# Tuning a nanobody against a Bacteroidota monooxygenase

The target, an antibiotic biosynthesis monooxygenase from Bacteroidota: MMRKIKIAKTGLAFPILILTVQTLVSCTKPAVQMESHQKVRLAKLIIDSTQLETYQAMLKEEIEASMRLEPGVMTLYAVAEKDNPAHITILEIYASEDAYKIHLQTPHFIKYKTGTKDMVKSLELVETIPLIPDMKIK

The starting binder, a nanobody (VHH): QVQLVESGGGLVQAGGSLRLSCVVSGSIGDFTILGWYRQAPGKQRELVAAIGYLGGTDYVDSVKGRFTISKDNAKKTVYLQMNSLKPEDTADYFCNLLPDTDITDGVWGQGTQVTVSS

Predicted complex (target, then binder):
Amino acid sequence: MMRKIKIAKTGLAFPILILTVQTLVSCTKPAVQMESHQKVRLAKLIIDSTQLETYQAMLKEEIEASMRLEPGVMTLYAVAEKDNPAHITILEIYASEDAYKIHLQTPHFIKYKTGTKDMVKSLELVETIPLIPDMKIK
Amino acid sequence: QVQLVESGGGLVQAGGSLRLSCVVSGSIGDFTILGWYRQAPGKQRELVAAIGYLGGTDYVDSVKGRFTISKDNAKKTVYLQMNSLKPEDTADYFCNLLPDTDITDGVWGQGTQVTVSS
């Protein structure tokens, strides 16, 4: 009776469970997620030209906060057409779909989205496929 | 197809509290932002508070620390708890549902009046 209980409870189960936990730690998330499951899209916007300066200030604040605070936001690269500056395109790269979902819940995104809704005349969201999957924005 | 019905407005003395409710009928999509806006007479409608799909919040500075937005997904209801009310909080309060789609204005409720007497 007494020999079987001590051998079964103390020796083998805990070392194996510790090793399985360490295997989970060896799955480094950042590099695999960035290479495998990035979300890449274009946001194409037409802004009310009478509110363009205000919109750009709010967009700048949102992008700067996103890039500073969210490791899952790889880039939010915004450009305006030179001869038609109310036409704005943003290249959006997120480390994963989960990083995108987290981004949508941040105070800085919510502030931007709700604060600019009356300034945006048109929004087109274009899902894209990276042509060079490991390309970095220098 | 989505409709928003606000309630809970009324007359309250300065320093008092009110809780606004907004019941959503129809389907609430993923990634939706729910918000409370207000419009005082002769003024533009302004954001008061917003809550995202996973519970992230934002507030206009004038209400931070006094107002709290929350939601109950099971009841499809968003709330605005308004504490330490001031006469300048007097306005029509509107609920808005803003989907993560190409629709830029979202869906509005009819509003509920809040009057704060001095």

The site is largely helical, running from Tyr100 to Lys117 of the target, with a strand alongside carrying Leu123 and Leu125. It mixes hydrophobic residues (Leu104, Ile110) with polar Gln105 and several lysines. The nanobody meets it with its three binding loops, CDR1 to CDR3, and part of its framework. Numbering is sequential along each chain and follows no antibody scheme.

All structures and outcomes here are computed predictions, and none has been checked at the bench. Each step is compared with the parent sequence, the best design up to that point.

## 1. Thr101Asp

Thr101Asp in CDR3 gives a predicted loss and is dropped. The threonine lightly brushes the target's Leu123 and Leu125, where a carboxylate may be unwelcome. The variant cannot be placed reliably on the target, so this explanation rests on the parent's contacts alone.

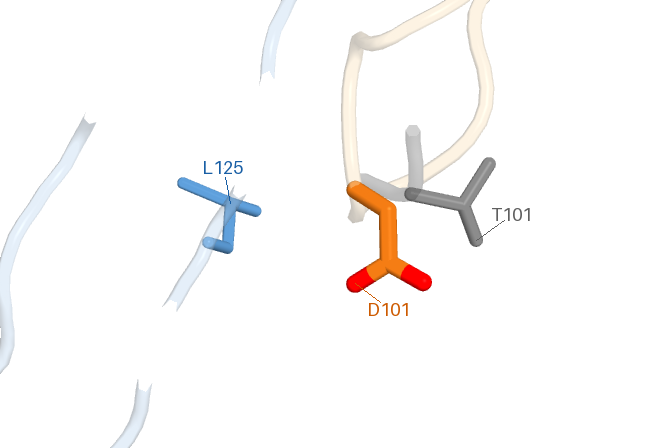
Thr101Asp laid onto the parent's pose, with the old side chain gray, the new one orange and target Leu125 blue. Dashes in these pictures mark polar contacts in a single prediction; the discussion ignores those that don't recur across predictions.

## 2. Ile33Gly and Leu98Tyr

Together, Ile33Gly in CDR1 and Leu98Tyr in CDR3 underperform in silico, so the parent sequence stays. Ile33 rests against target Ile110 and Lys113, and Leu98 against Lys113 and Lys117, whose long hydrocarbon stems offer hydrophobic surface. Glycine could leave a gap and tyrosine could crowd the lysines, but the variant's pose is uncertain.

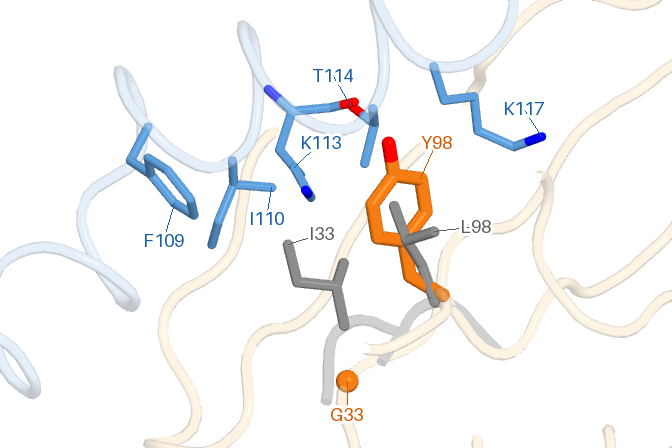
Leu98Tyr and Ile33Gly laid onto the parent's pose, beside target Ile110, Lys113 and Lys117.

## 3. Gly52Asn and Asp102Val

Gly52Asn in CDR2 with Asp102Val in CDR3 brings a large predicted loss, and neither is kept. Gly52 grazes target Gln105 and Ile110, while Asp102 skims Leu123 and Leu125. Asparagine may be too large or polar for its spot, though without a dependable pose or separate tests either swap could be responsible.

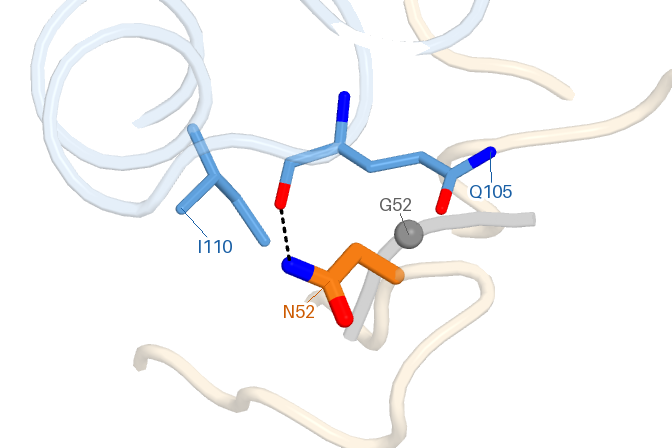
Gly52Asn near target Gln105 and Ile110.

## 4. Gly56Pro and Asp102Leu

Gly56Pro in CDR2 plus Asp102Leu is predicted to be damaging and is set aside. Both original residues make only marginal contact, Gly56 with target Gln105 and Ile110, and the new contacts are unresolved. Proline might forbid a loop shape that glycine allows. A hydrophobic residue at binder position 102 again belongs to a losing pair, despite the target leucines nearby.

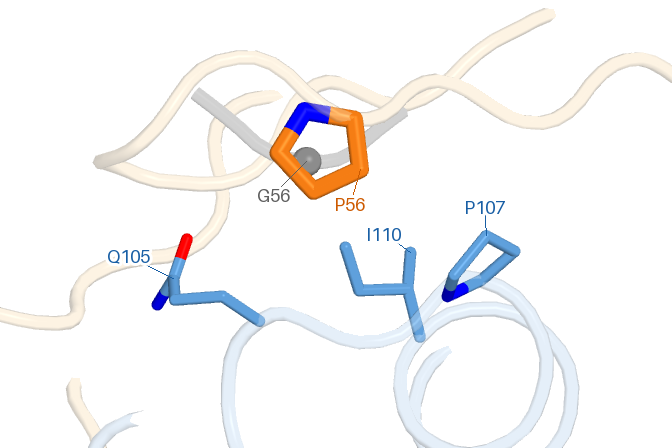
Gly56Pro beside target Gln105, Pro107 and Ile110.

## 5. Ile33Phe and Thr104Lys

A predicted loss follows Ile33Phe with CDR3's Thr104Lys, leaving the parent unchanged. The ring may not fit where isoleucine meets target Ile110 and Lys113. Binder Thr104 leans on target Ser122, and lysine there would add positive charge near a lysine-rich surface. No reliable pose distinguishes these possibilities.

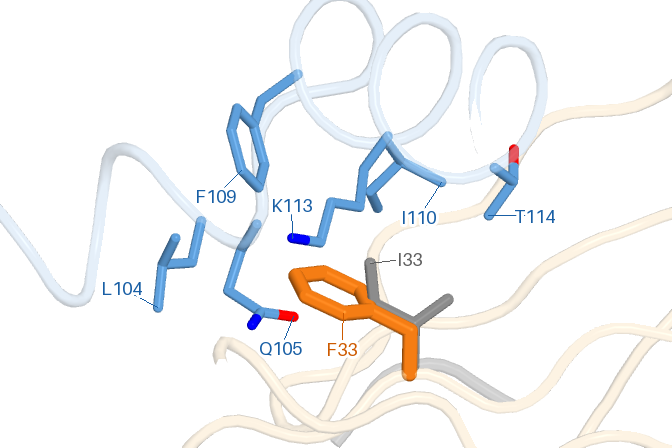
Ile33Phe among target Phe109, Ile110, Lys113 and Thr114.

## 6. Leu54Val

On its own, Leu54Val in CDR2 underperforms in silico and is discarded. Leu54 lies against target Gln105 and forms a backbone hydrogen bond with it. Valine is shorter and branches closer to the backbone, so it may disturb both interactions, although its placement is unclear.

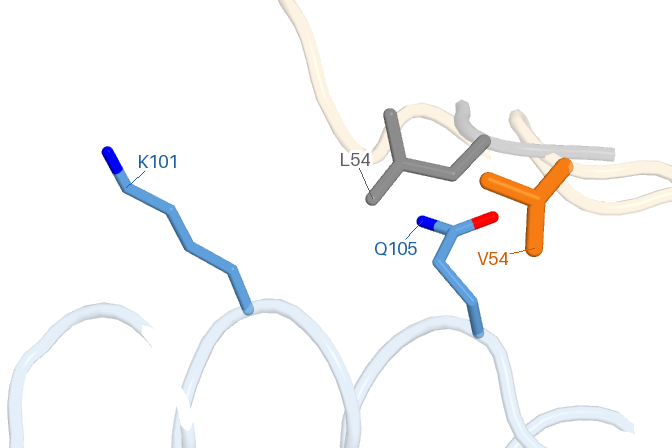
Leu54Val with target Lys101 and Gln105.

## 7. Asn96Lys and Leu98Val

The CDR3 swaps Asn96Lys and Leu98Val are predicted to be strongly damaging, and the parent stands. Asn96 sits just within reach of target Lys117, which a new lysine could repel. Valine may also lose leucine's reach toward target Lys113 and Lys117. Both ideas are inferences, since the variant has no trustworthy pose.

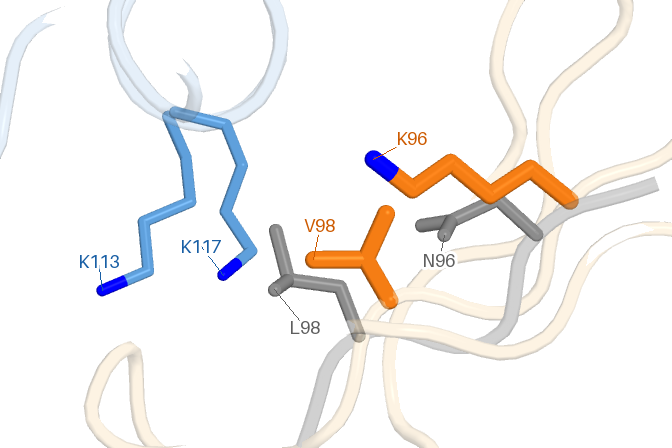
Leu98Val and Asn96Lys facing target Lys113 and Lys117.

## 8. Gly56Phe and Leu98Gly

Combining Gly56Phe and Leu98Gly yields a predicted loss, so both are dropped. The first adds bulk near target Gln105 and Ile110, and the second removes the side chain lying along Lys113 and Lys117. Crowding and lost packing are both plausible, but the modelled complex is too uncertain to show either.

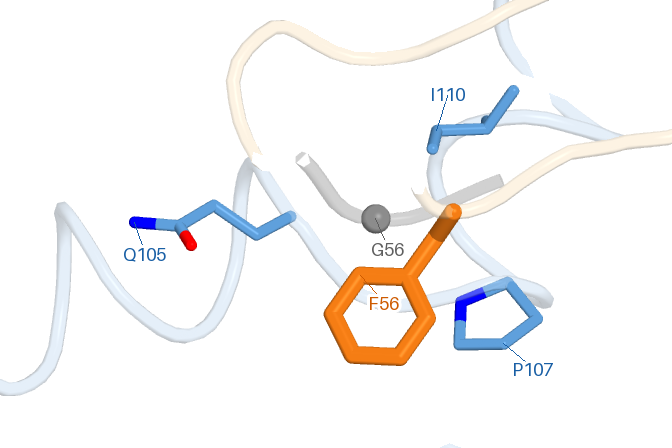
Gly56Phe near target Gln105, Pro107 and Ile110.

## 9. Phe31Glu and Gly106Asp

Phe31Glu in CDR1 with Gly106Asp in CDR3 gives a predicted gain and becomes the parent sequence. Phe31 contacts target Lys101 and Leu104. Glu31 keeps Leu104 and settles against target Tyr100, hydrogen-bonding to it. Gly106 has no lasting contact, whereas Asp106 forms a salt bridge with target Lys117.

Nearby, binder Asp105 gives up its own salt bridge and backbone hydrogen bond to Lys117, but also escapes the like charge of target Asp118. Binder Gly56 gains a backbone hydrogen bond to target Gln105. Better placed polar groups may explain the gain, though neither swap can claim it alone.

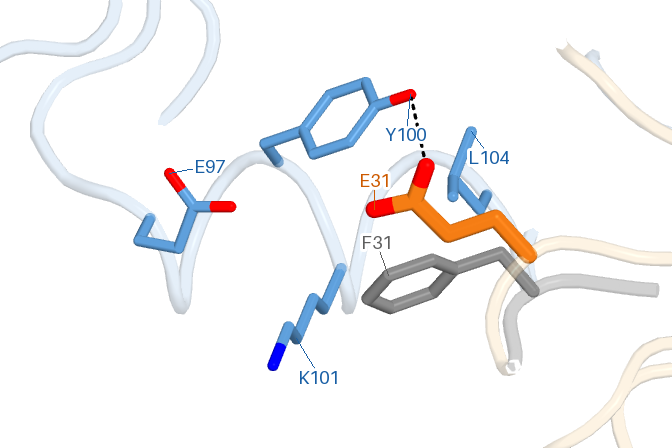
Phe31Glu with target Glu97, Tyr100, Lys101 and Leu104.

## 10. Leu54Val and Asn96Gly

Leu54Val with Asn96Gly underperforms badly in silico and is not retained. Valine again replaces the leucine that engages target Gln105, a swap already unfavorable alone. Glycine removes a faint contact with target Lys117 and might loosen CDR3, but no dependable pose confirms this.

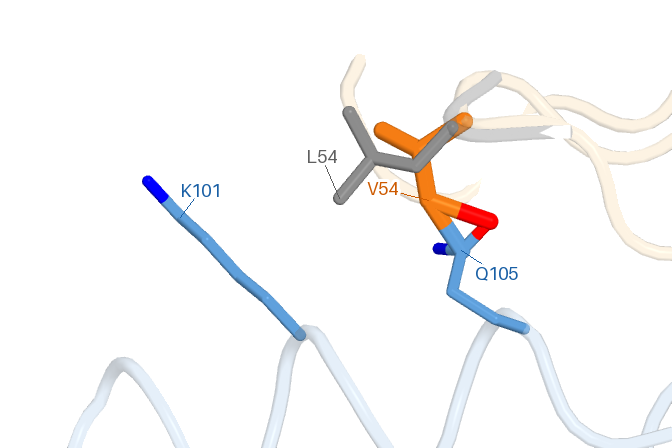
Leu54Val beside target Lys101 and Gln105.

## 11. Ala50Asp

Ala50Asp in CDR2 produces a large predicted loss, so alanine stays. It makes only glancing contact with target Ile110 and Thr114. The variant's position is unresolved, but aspartate here could be cut off from water with no partner for its charge. Light contact need not mean freedom to change.

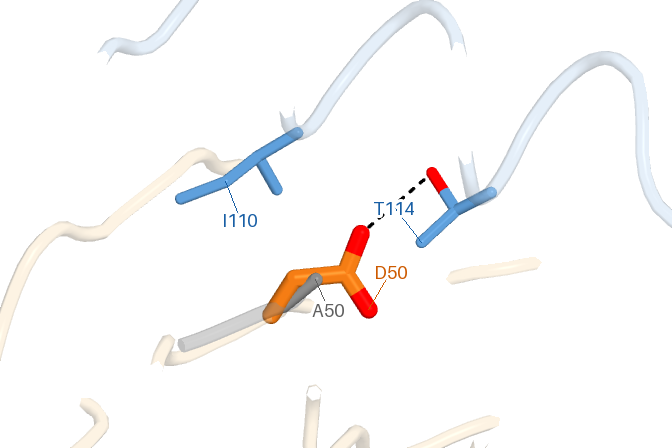
Ala50Asp near target Ile110 and Thr114.

## 12. Leu54Asn and Asp106Gly

Leu54Asn with Asp106Gly is predicted to be severely damaging, and the parent is kept. The pair removes both the leucine lying against target Gln105 and the carboxylate paired with Lys117. Either could matter, and the variant has no credible placement from which to judge.

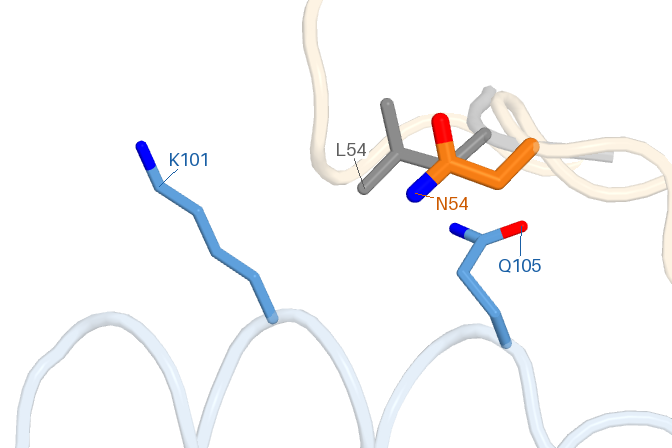
Leu54Asn with target Lys101 and Gln105.

## 13. Gly52Ala

Gly52Ala outperforms the parent sequence by a wide margin in silico and replaces it. Where glycine scarcely reaches target Gln105 and Ile110, alanine nestles against both. This swap is isolated, so it earns the credit. Its methyl group probably fills a small hollow, one that might not accommodate the asparagine of step 3.

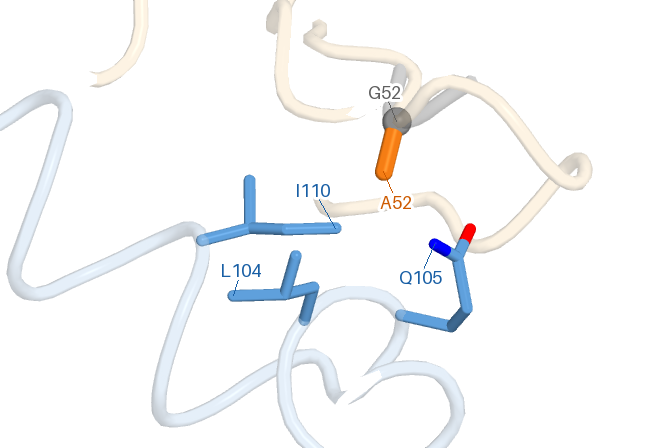
Gly52Ala beside target Leu104, Gln105 and Ile110.

## 14. Asp58Tyr and Asp100Val

Asp58Tyr in CDR2 with Asp100Val in CDR3 is predicted to be advantageous, and both carry forward. Tyr58 preserves the aspartate's contacts with target Pro107 and Ile110 and adds Lys111. In the parent, Asp100 only skims target Lys113, Leu123 and Leu125. Val100 tucks against Leu104, Phe109 and Lys113, with a backbone hydrogen bond to that lysine.

Binder Leu98 also gains contact with target Thr114, and binder Thr101 with Leu125. This patch seems to favor hydrophobic coverage over negative charge, though the two contributions cannot be separated.

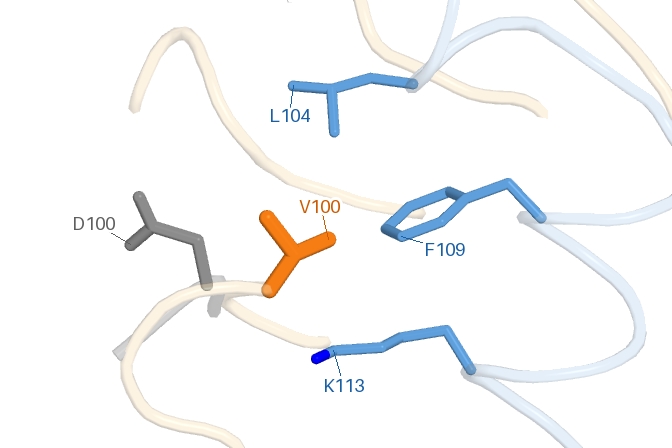
Asp100Val with target Leu104, Phe109 and Lys113.

## 15. Glu31Phe and Leu98Trp

Glu31Phe with Leu98Trp gives a predicted loss and is set aside. Phe31 retains target Leu104 but forfeits the hydrogen bond and packing with Tyr100. Trp98 meets the same target residues as leucine: Lys113, Thr114 and Lys117. Binder Ile103 gains target Ser122, but binder Ile33, Tyr37 and Val100 lose target Ile110, Lys117 and Leu104, respectively. The bulky indole may displace its neighbors, or the missing hydrogen bond may matter more.

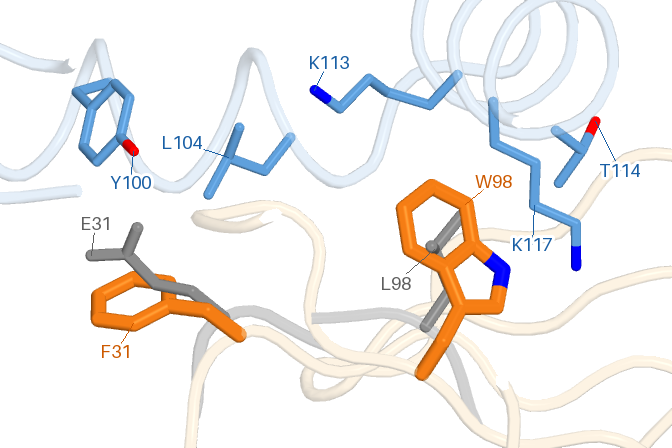
Leu98Trp and Glu31Phe with target Tyr100, Leu104, Lys113, Thr114 and Lys117.

## The resulting design

The best design comes from step 14 and far outperforms the start in silico. It carries Phe31Glu, Gly52Ala, Asp58Tyr, Asp100Val and Gly106Asp.

Its sequence: QVQLVESGGGLVQAGGSLRLSCVVSGSIGDETILGWYRQAPGKQRELVAAIAYLGGTYYVDSVKGRFTISKDNAKKTVYLQMNSLKPEDTADYFCNLLPVTDITDDVWGQGTQVTVSS

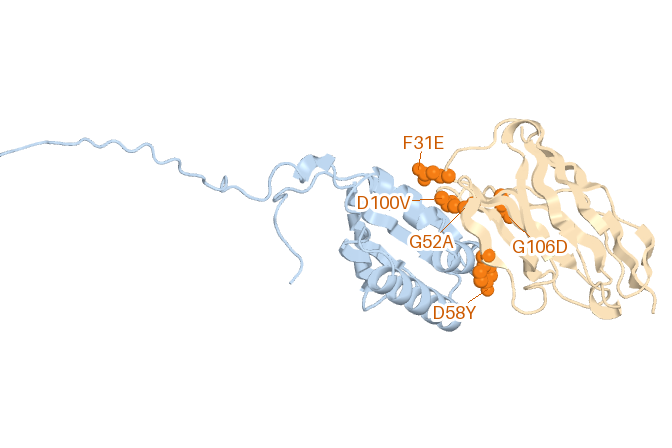
The final complex, with the target pale blue, the binder pale orange and the changed side chains as orange spheres.

## What this target wants

The predictions favor closely fitted hydrophobic side chains over the target's Leu104, Phe109, Ile110 and lysine stems. On the binder, alanine at 52 has the clearest support, accompanied by isoleucine at 33, tyrosine at 58, leucine at 98 and valine at 100. Framework Leu47 covers target Thr114, while framework Tyr37 and Trp108 meet Lys117.

Polar groups are favored where they have specific partners: binder Glu31 with target Tyr100, binder Asp106 with target Lys117, and the backbone of binder residues 54 to 56 with target Gln105.

The predictions argue against aspartate at binder positions 50 and 101 and valine at 54. With less certainty, because the swaps come in pairs, they also discourage resizing Ile33 or Leu98, replacing Gly56 or Asn96, making position 102 hydrophobic, and adding lysines opposite this lysine-rich site.